# Tuning a minibinder against a LytTR family regulator

The target was a LytTR family transcriptional regulator from Spirosoma, possibly a single domain of it.

Target sequence: MKRLEAAQLQHKFEPEKVLYLVGDVNYCTVYLLTGKSILTSRTLKWYSERWPQFIRVHKGSLVNPQHIHSCVVASSIEAHLIMRNGARHSIGRRRISAVVRRLGIS

Starting binder sequence: NEILENLIDALDVAQAESLEEIIEVTRAFIEEQEGNEELREALAIAREALANFERMEKEGASEKAVKRATLRLHMRIRRVMKRMQ

Predicted complex (target, then binder):
Amino acid sequence: MKRLEAAQLQHKFEPEKVLYLVGDVNYCTVYLLTGKSILTSRTLKWYSERWPQFIRVHKGSLVNPQHIHSCVVASSIEAHLIMRNGARHSIGRRRISAVVRRLGIS
Amino acid sequence: NEILENLIDALDVAQAESLEEIIEVTRAFIEEQEGNEELREALAIAREALANFERMEKEGASEKAVKRATLRLHMRIRRVMKRMQ
């Protein structure tokens, strides 16, 4: 491609402006700090590889740790995150240990 | 295909802005790639989408309708990329 966006758009998404992504069967929704959301046909896996600092907390949730407000750990098999905008994301049971470790919570 | 990957990225960014920006991205792709035989199918898809986006702009289509139409363009382009692999 002849750099379509170099002259026309000027921008790619900056990951710091993304709160989190939620996956669906055939697409995902990207939630932005502005309060807007977009629909894209790319997968959560694709974004997690592009933005390795993001944390896959659930099969359907990829979150930006810069925008996590709090993490609630009810037990070894039940935990969730609260994002800066108040959104709640369950942490998959098999992911709790790894997510807690990655967030630096003892 | 890098050209089509860049189109998808540009459409994602444009969706965060406006339908006018989506139209600009789509039109620019068509103009820059006109005559590119490798992308003949993608160009046909883009021309169809552009006509639809322009109609939506004139009719005042909802943001939800625009998002769904943009997603449809994404998916069709991705199918083309898959066949090119």
């Amino acid at each position: 491609m002849k750099r379509l966006e170099a002259a026309q758009l000027q921008h790619k998404f900056e990951p710091e402006k993304v709160l989190y992504l939620v996956g669906d069967v055939n697409y995902c929704t990207v939630y932005l700090l502005t309060g807007k959301s977009i629909l894209t046909s790319r997968t959560l896996k694709w974004y997690s590889e592009r933005w390795p600092q993001f944390i896959r907390v659930h099969k359907g949730s990829l979150v930006n740790p810069q925008h996590i407000h709090s993490c609630v750990v009810a037990s070894s098999i039940e935990a969730h995150l609260i994002m800066r905008n108040g959104a709640r994301h369950s942490i998959g049971r098999r992911r709790i240990s790894a997510v807690v470790r990655r967030l630096g919570i003892s | 295909n890098e050209i089509l990957e860049n189109l998808i990225d540009a459409l994602d960014v444009a969706q965060a802005e406006s339908l006018e920006e989506i139209i600009e991205v789509t039109r620019a792709f068509i103009e820059e790639q006109e005559g590119n035989e490798e992308l003949r199918e993608a160009l046909a898809i883009a021309r169809e989408a552009l006509a639809n986006f322009e109609r939506m702009e004139k009719e005042g289509a909802s943001e939800k309708a625009v998002k769904r139409a943009t997603l449809r363009l994404h998916m069709r382009i991705r199918r083309v990329m898959k066949r090119m692999q």

Every structure and every effect of a mutation described here was inferred by computation, not measured.

## Helix 4 at target S41

Trial 1 introduced E21A/F29Y/H74Q into the binder. E21 and F29, on helix 2, had no consistent contact with the target, while H74, on helix 4, rested against target T40 and S41. Computed binding went up, and this variant became the parent sequence, the base for further mutations.

Q74 hydrogen-bonded to both the backbone and the side chain of target S41, binder R78 gained a hydrogen bond to the same serine, and Y29 formed one with target H11. A21 made no steady contact. A flexible amide that can donate and accept hydrogen bonds plausibly suited S41 better than a histidine ring, although no single mutation could be credited.

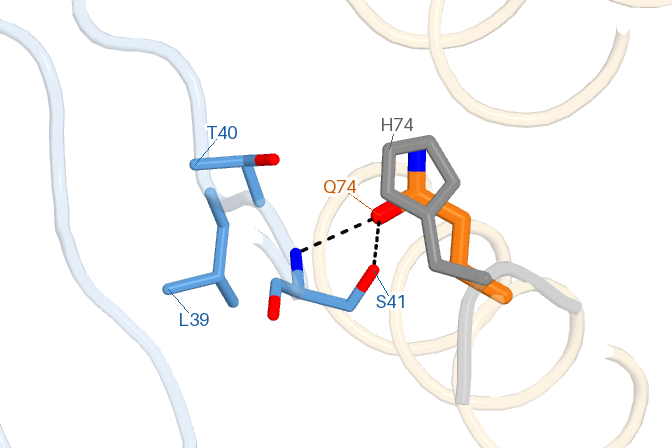
H74Q beside target L39, T40 and S41, with the old side chain in gray, the new one in orange and target residues in blue. These views use one predicted model apiece and draw its polar contacts as dashes; a bond that most other predictions lack is treated as absent in the text.

## Helix 1 along target H11, F13 and I38

Trial 2 combined A16S/Y29F/R68K. A16 lay against target F13 and I38, with a backbone hydrogen bond to target K36; Y29 bonded to target H11, and R68 grazed target L39. The variant was a much poorer predicted binder and could not be placed confidently on the target. Serine may have been too polar for the patch under A16, and phenylalanine lacked the hydroxyl of Y29.

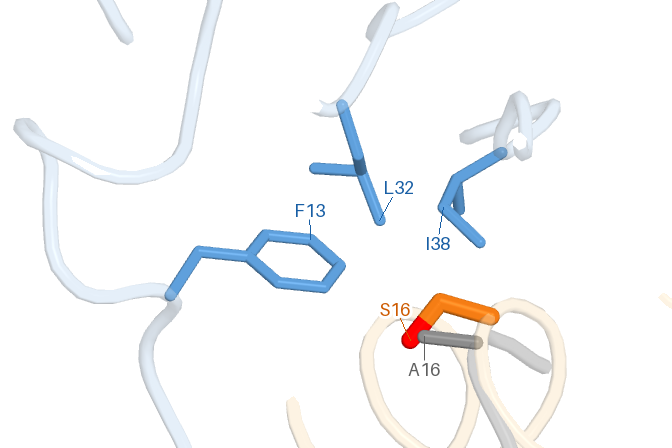
A16S overlaid on the parent pose, near target F13, L32 and I38.

Trial 3 made three mutations in helix 1, A10K/D12L/A16V. A10 touched target H11, D12 and A16 both met target F13 and I38, and D12 hydrogen-bonded to target T40. The calculation strongly disfavored the set, giving no reliable complex. Leucine cannot reproduce aspartate's side-chain hydrogen bond, which was one likely cost.

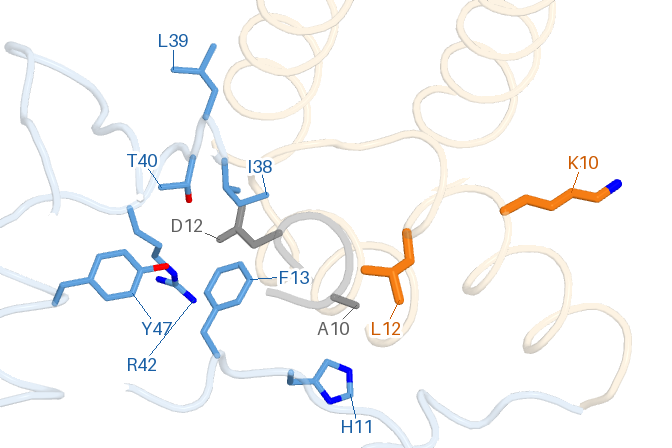
D12L and A10K overlaid on the parent pose, near target H11, F13, I38 and T40.

In trial 4, V13R/A28V replaced a valine nestled against target Q10, H11 and K12 and an alanine with no regular partner. The pair was predicted to impair binding severely. R13 kept target K12 and hydrogen-bonded to the backbone of target Q8, but gave up the valine's other contacts. V28 only brushed target R3 and L4, and the bond from Y29 to target H11 disappeared. The long arginine may have fitted this loop less snugly than valine.

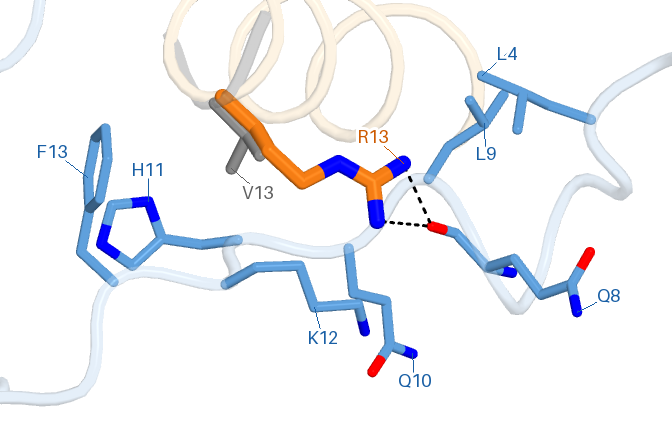
V13R beside target Q8, Q10, H11 and K12.

## Helix 4 across the target strand and Y27

Trial 5 tested E24W/K67E/L71I. E24 skimmed target K2, K67 hydrogen-bonded to target S37 and leaned on L39, and L71 sat among target Y27, L39, T40 and S41. Computed binding fell sharply, and no trustworthy arrangement emerged. Isoleucine branches closer to the backbone than leucine and may have filled that site poorly, though the charge reversal at 67 could also have mattered.

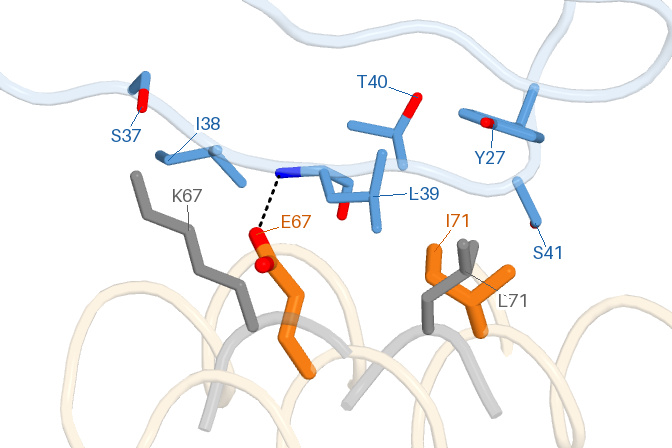
L71I and K67E with target Y27 and S37 through S41.

Trial 6 was A10V/M75L. A10 had contacted target H11, and M75 had reached target N26, Y27 and S41. This design was predicted to bind far worse. V10 had no stable contact, L75 only just reached target S41, and helix 1 lost further packing against target H11, K12 and F13. Leucine perhaps lacked methionine's reach, while the bulkier valine may have shifted helix 1.

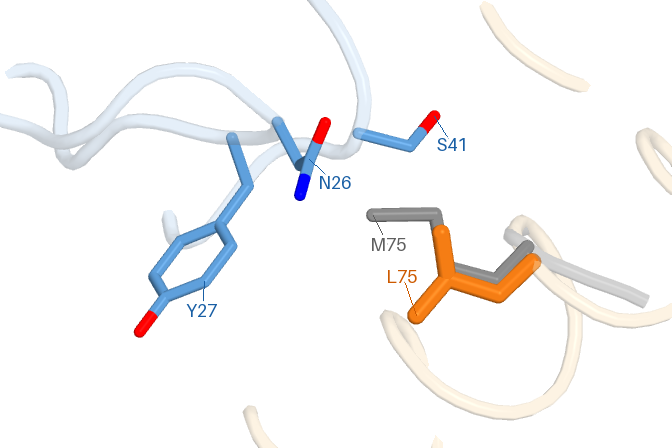
M75L near target N26, Y27 and S41.

## Helix 1 and its neighbors on helices 2 and 4

Trial 7 brought V13I/E32S/K67I. V13 lay on the target's Q10 to K12 stretch, E32 had no steady partner, and K67 engaged target S37 and L39. The result was a far poorer predicted binder with an uncertain placement. One possible cause was that isoleucine at 67 offered no polar group to target S37.

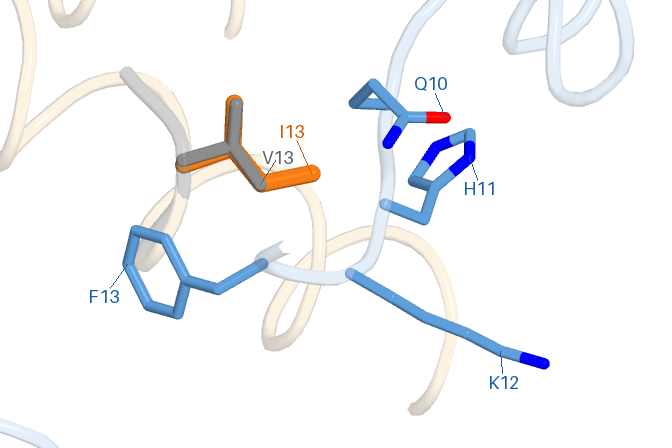
V13I overlaid on the parent pose, beside target Q10 through F13.

In trial 8, E5T/A28K changed a glutamate that formed a salt bridge with target R42 and an alanine without lasting contacts. Computed binding dropped steeply, leaving no dependable model of the complex. Both mutations made the binder less negative, which may have been unwelcome at a site rich in lysine and arginine.

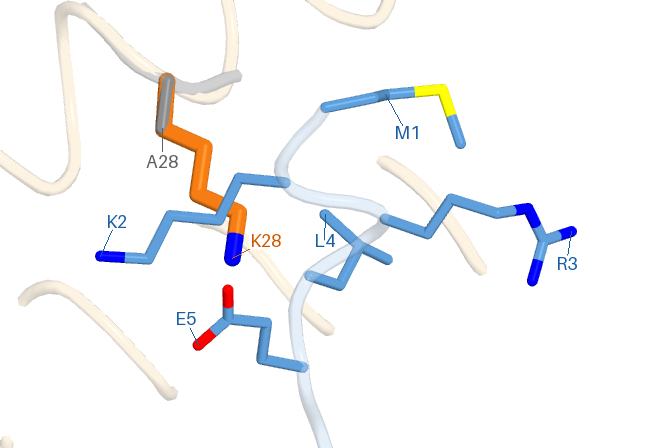
A28K overlaid on the parent pose, near target K2, R3 and L4.

Trial 9 applied D12K/Q15M/E32Y. D12 bonded to target T40, Q15 touched target I38 and hydrogen-bonded to the backbone of target L39, and E32 had no consistent contact. The combination was heavily disfavored by the calculation, and its binding mode was unresolved. It probably sacrificed hydrogen bonds to the target strand while bringing a positive charge near target R42.

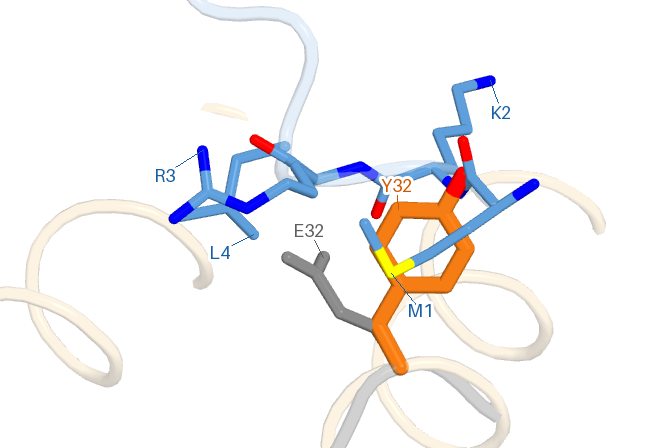
E32Y overlaid on the parent pose, near target M1 through L4.

Trial 10 used D12M/E24R/Q74R. D12 and Q74 hydrogen-bonded to target T40 and S41 respectively, while E24 lightly touched target K2. The variant was predicted to bind much worse, with no convincing fit. Methionine could not stand in for the carboxylate, and arginine at 74 might have been repelled by target R42.

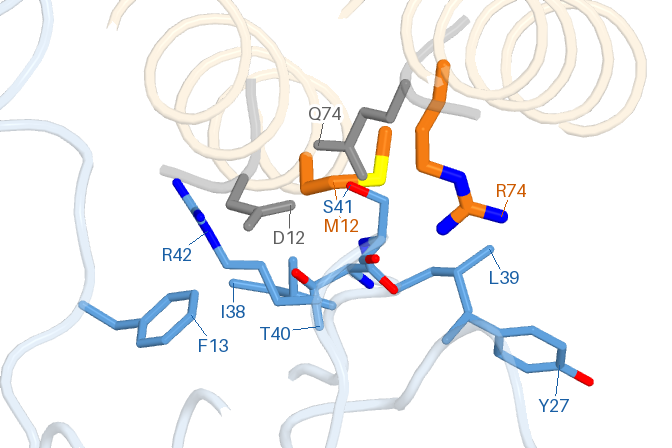
D12M and Q74R with target F13, T40, S41 and R42.

Trial 11 made the mutations I8T/Q15N/L71I. I8 grazed target S41 and R42, Q15 bonded to the backbone of target L39, and L71 lay between target Y27 and the strand. Together they were predicted to impair binding greatly, and the binder's position became uncertain. Asparagine may have been too short to reach the backbone. L71I had also appeared in trial 5, but its own effect was not isolated in either case.

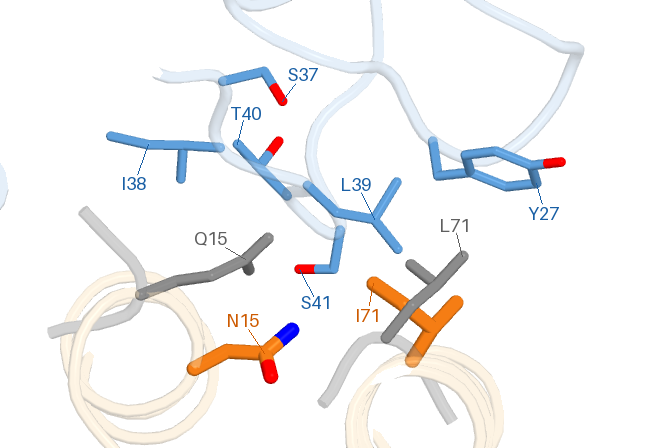
L71I and Q15N beside target Y27, I38 and L39.

Trial 12 introduced D12E/E17R/E24V. D12 sat against target F13 and I38 while bonding to T40, the backbone of E17 bonded to target K36, and E24 brushed target K2. Computed binding went down by a wide margin, without a reliable structure to explain it. Glutamate preserved the charge at 12, so side-chain length may have mattered there, or R17 may have repelled target K36.

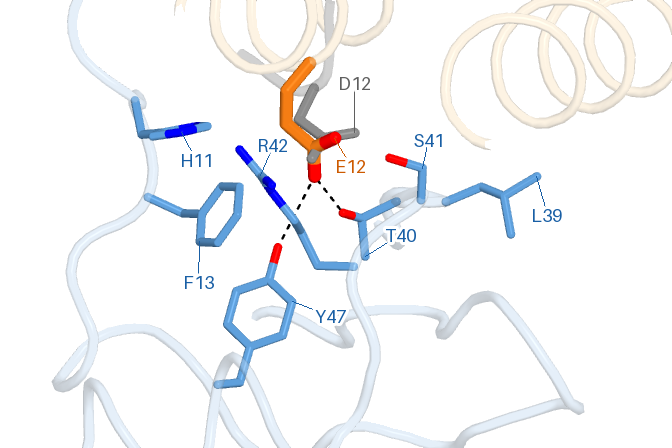
D12E among target F13, T40, R42 and Y47.

In trial 13, A10L/A16M/K67M altered the alanines facing target H11 and the F13 and I38 patch, along with the lysine bonded to target S37. The calculation strongly disfavored this variant and gave it no clear placement. The larger side chains may have crowded helix 1 off the surface, and methionine lacked lysine's hydrogen-bond donor.

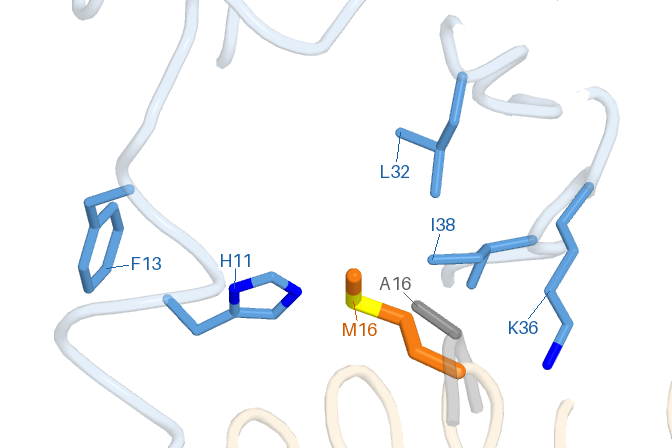
A16M near target F13, L32, K36 and I38.

## Polar contacts from target K36 to R42

Trial 14 paired L7F/K67N. L7 had no steady target contact, while K67 hydrogen-bonded to the backbone and side chain of target S37 and rested on L39. The design was a better predicted binder and became the new parent sequence.

N67 kept the backbone bond and the L39 contact, and binder E63 gained a salt bridge with target K36. F7 found no regular partner. Removing a positive charge near target K36 may have helped that bridge form, although an indirect effect of F7 could not be excluded. The bond from Y29 to target H11 was lost, suggesting that it was dispensable.

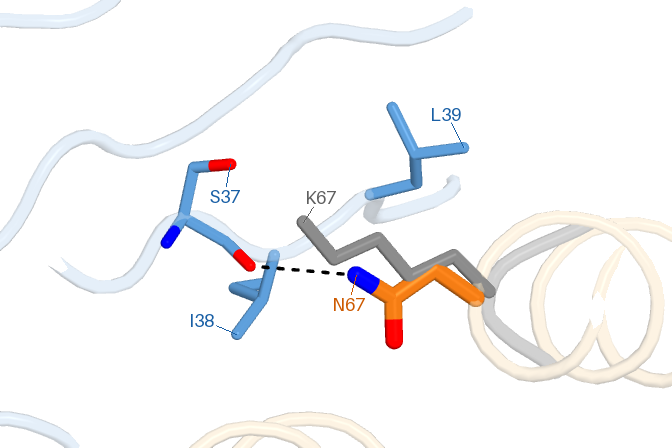
K67N beside target S37, I38 and L39.

Trial 15 tested E5Q/R78Q. E5 formed a salt bridge with target R42, while R78 hydrogen-bonded to target S41 and sat close to the like charge of R42. The variant was predicted to bind far worse, with no well-defined complex. Any relief from repulsion was apparently outweighed, perhaps by losing the salt bridge or arginine's reach.

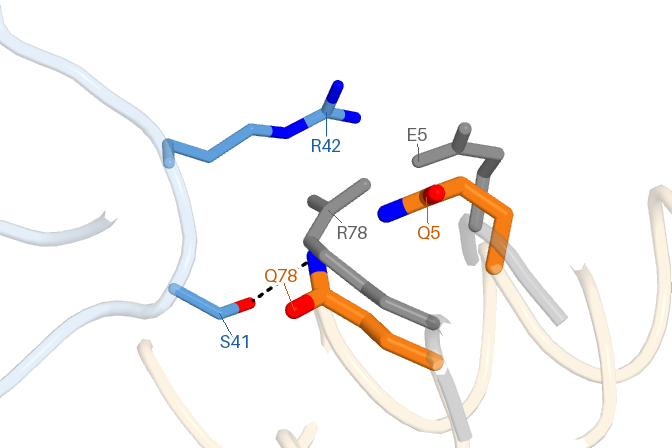
R78Q and E5Q with target S41 and R42.

Trial 16 combined D12S/S18G/E63K. D12 touched target F13 and I38 and bonded to T40, the loop residue S18 skimmed target K36, and E63 paired with that same lysine. Computed binding fell steeply, and the binder could not be positioned reliably. Likely costs included a repulsive charge facing target K36 and a side chain at 12 too small to keep aspartate's contacts.

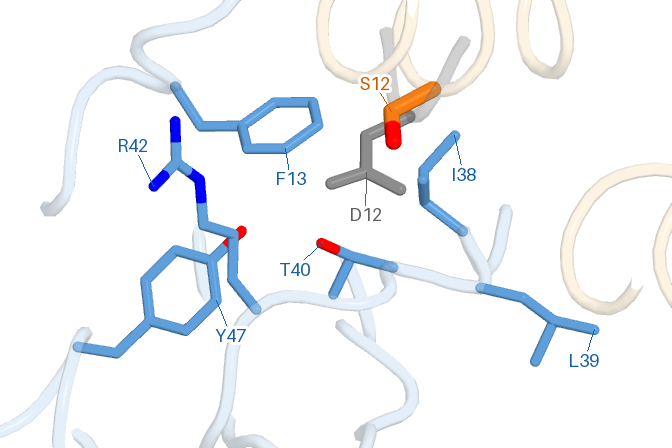
D12S near target F13, I38, T40 and R42.

## The whole interface

The best design came from trial 14 and carried L7F/E21A/F29Y/K67N/H74Q. It was a far better predicted binder than the starting design, with a confidently modelled interface.

Final binder sequence: NEILENFIDALDVAQAESLEAIIEVTRAYIEEQEGNEELREALAIAREALANFERMEKEGASEKAVNRATLRLQMRIRRVMKRMQ

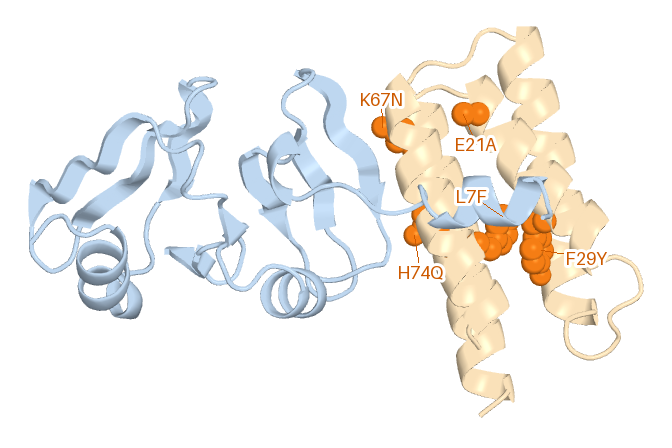
The final complex, with the target in pale blue, the binder in pale orange and side chains that differ from the start as orange spheres.

The predictions favored a binder that held the target's K36 to R42 segment with helices 1 and 4. On helix 1, that meant acidic E5 and D9 for target R42, aspartate at 12 for target T40, and glutamine at 15 for the backbone of target L39. Compact V13 and A16 covered target H11 to F13.

On helix 4, the favored pattern was an acid at 63 for target K36, neutral amides at 67 and 74 for target S37 and S41, and R78 also bonding to S41. L71 and M75 supplied hydrophobic packing around target Y27.

The calculation disfavored variants that replaced D12, enlarged binder positions 10, 13 or 16, removed the acid at 5 or 63, put a hydrophobic or acidic residue at 67, or reshaped L71 or M75. Because mutations always came in groups, these were patterns across variants, and no single position's contribution was established.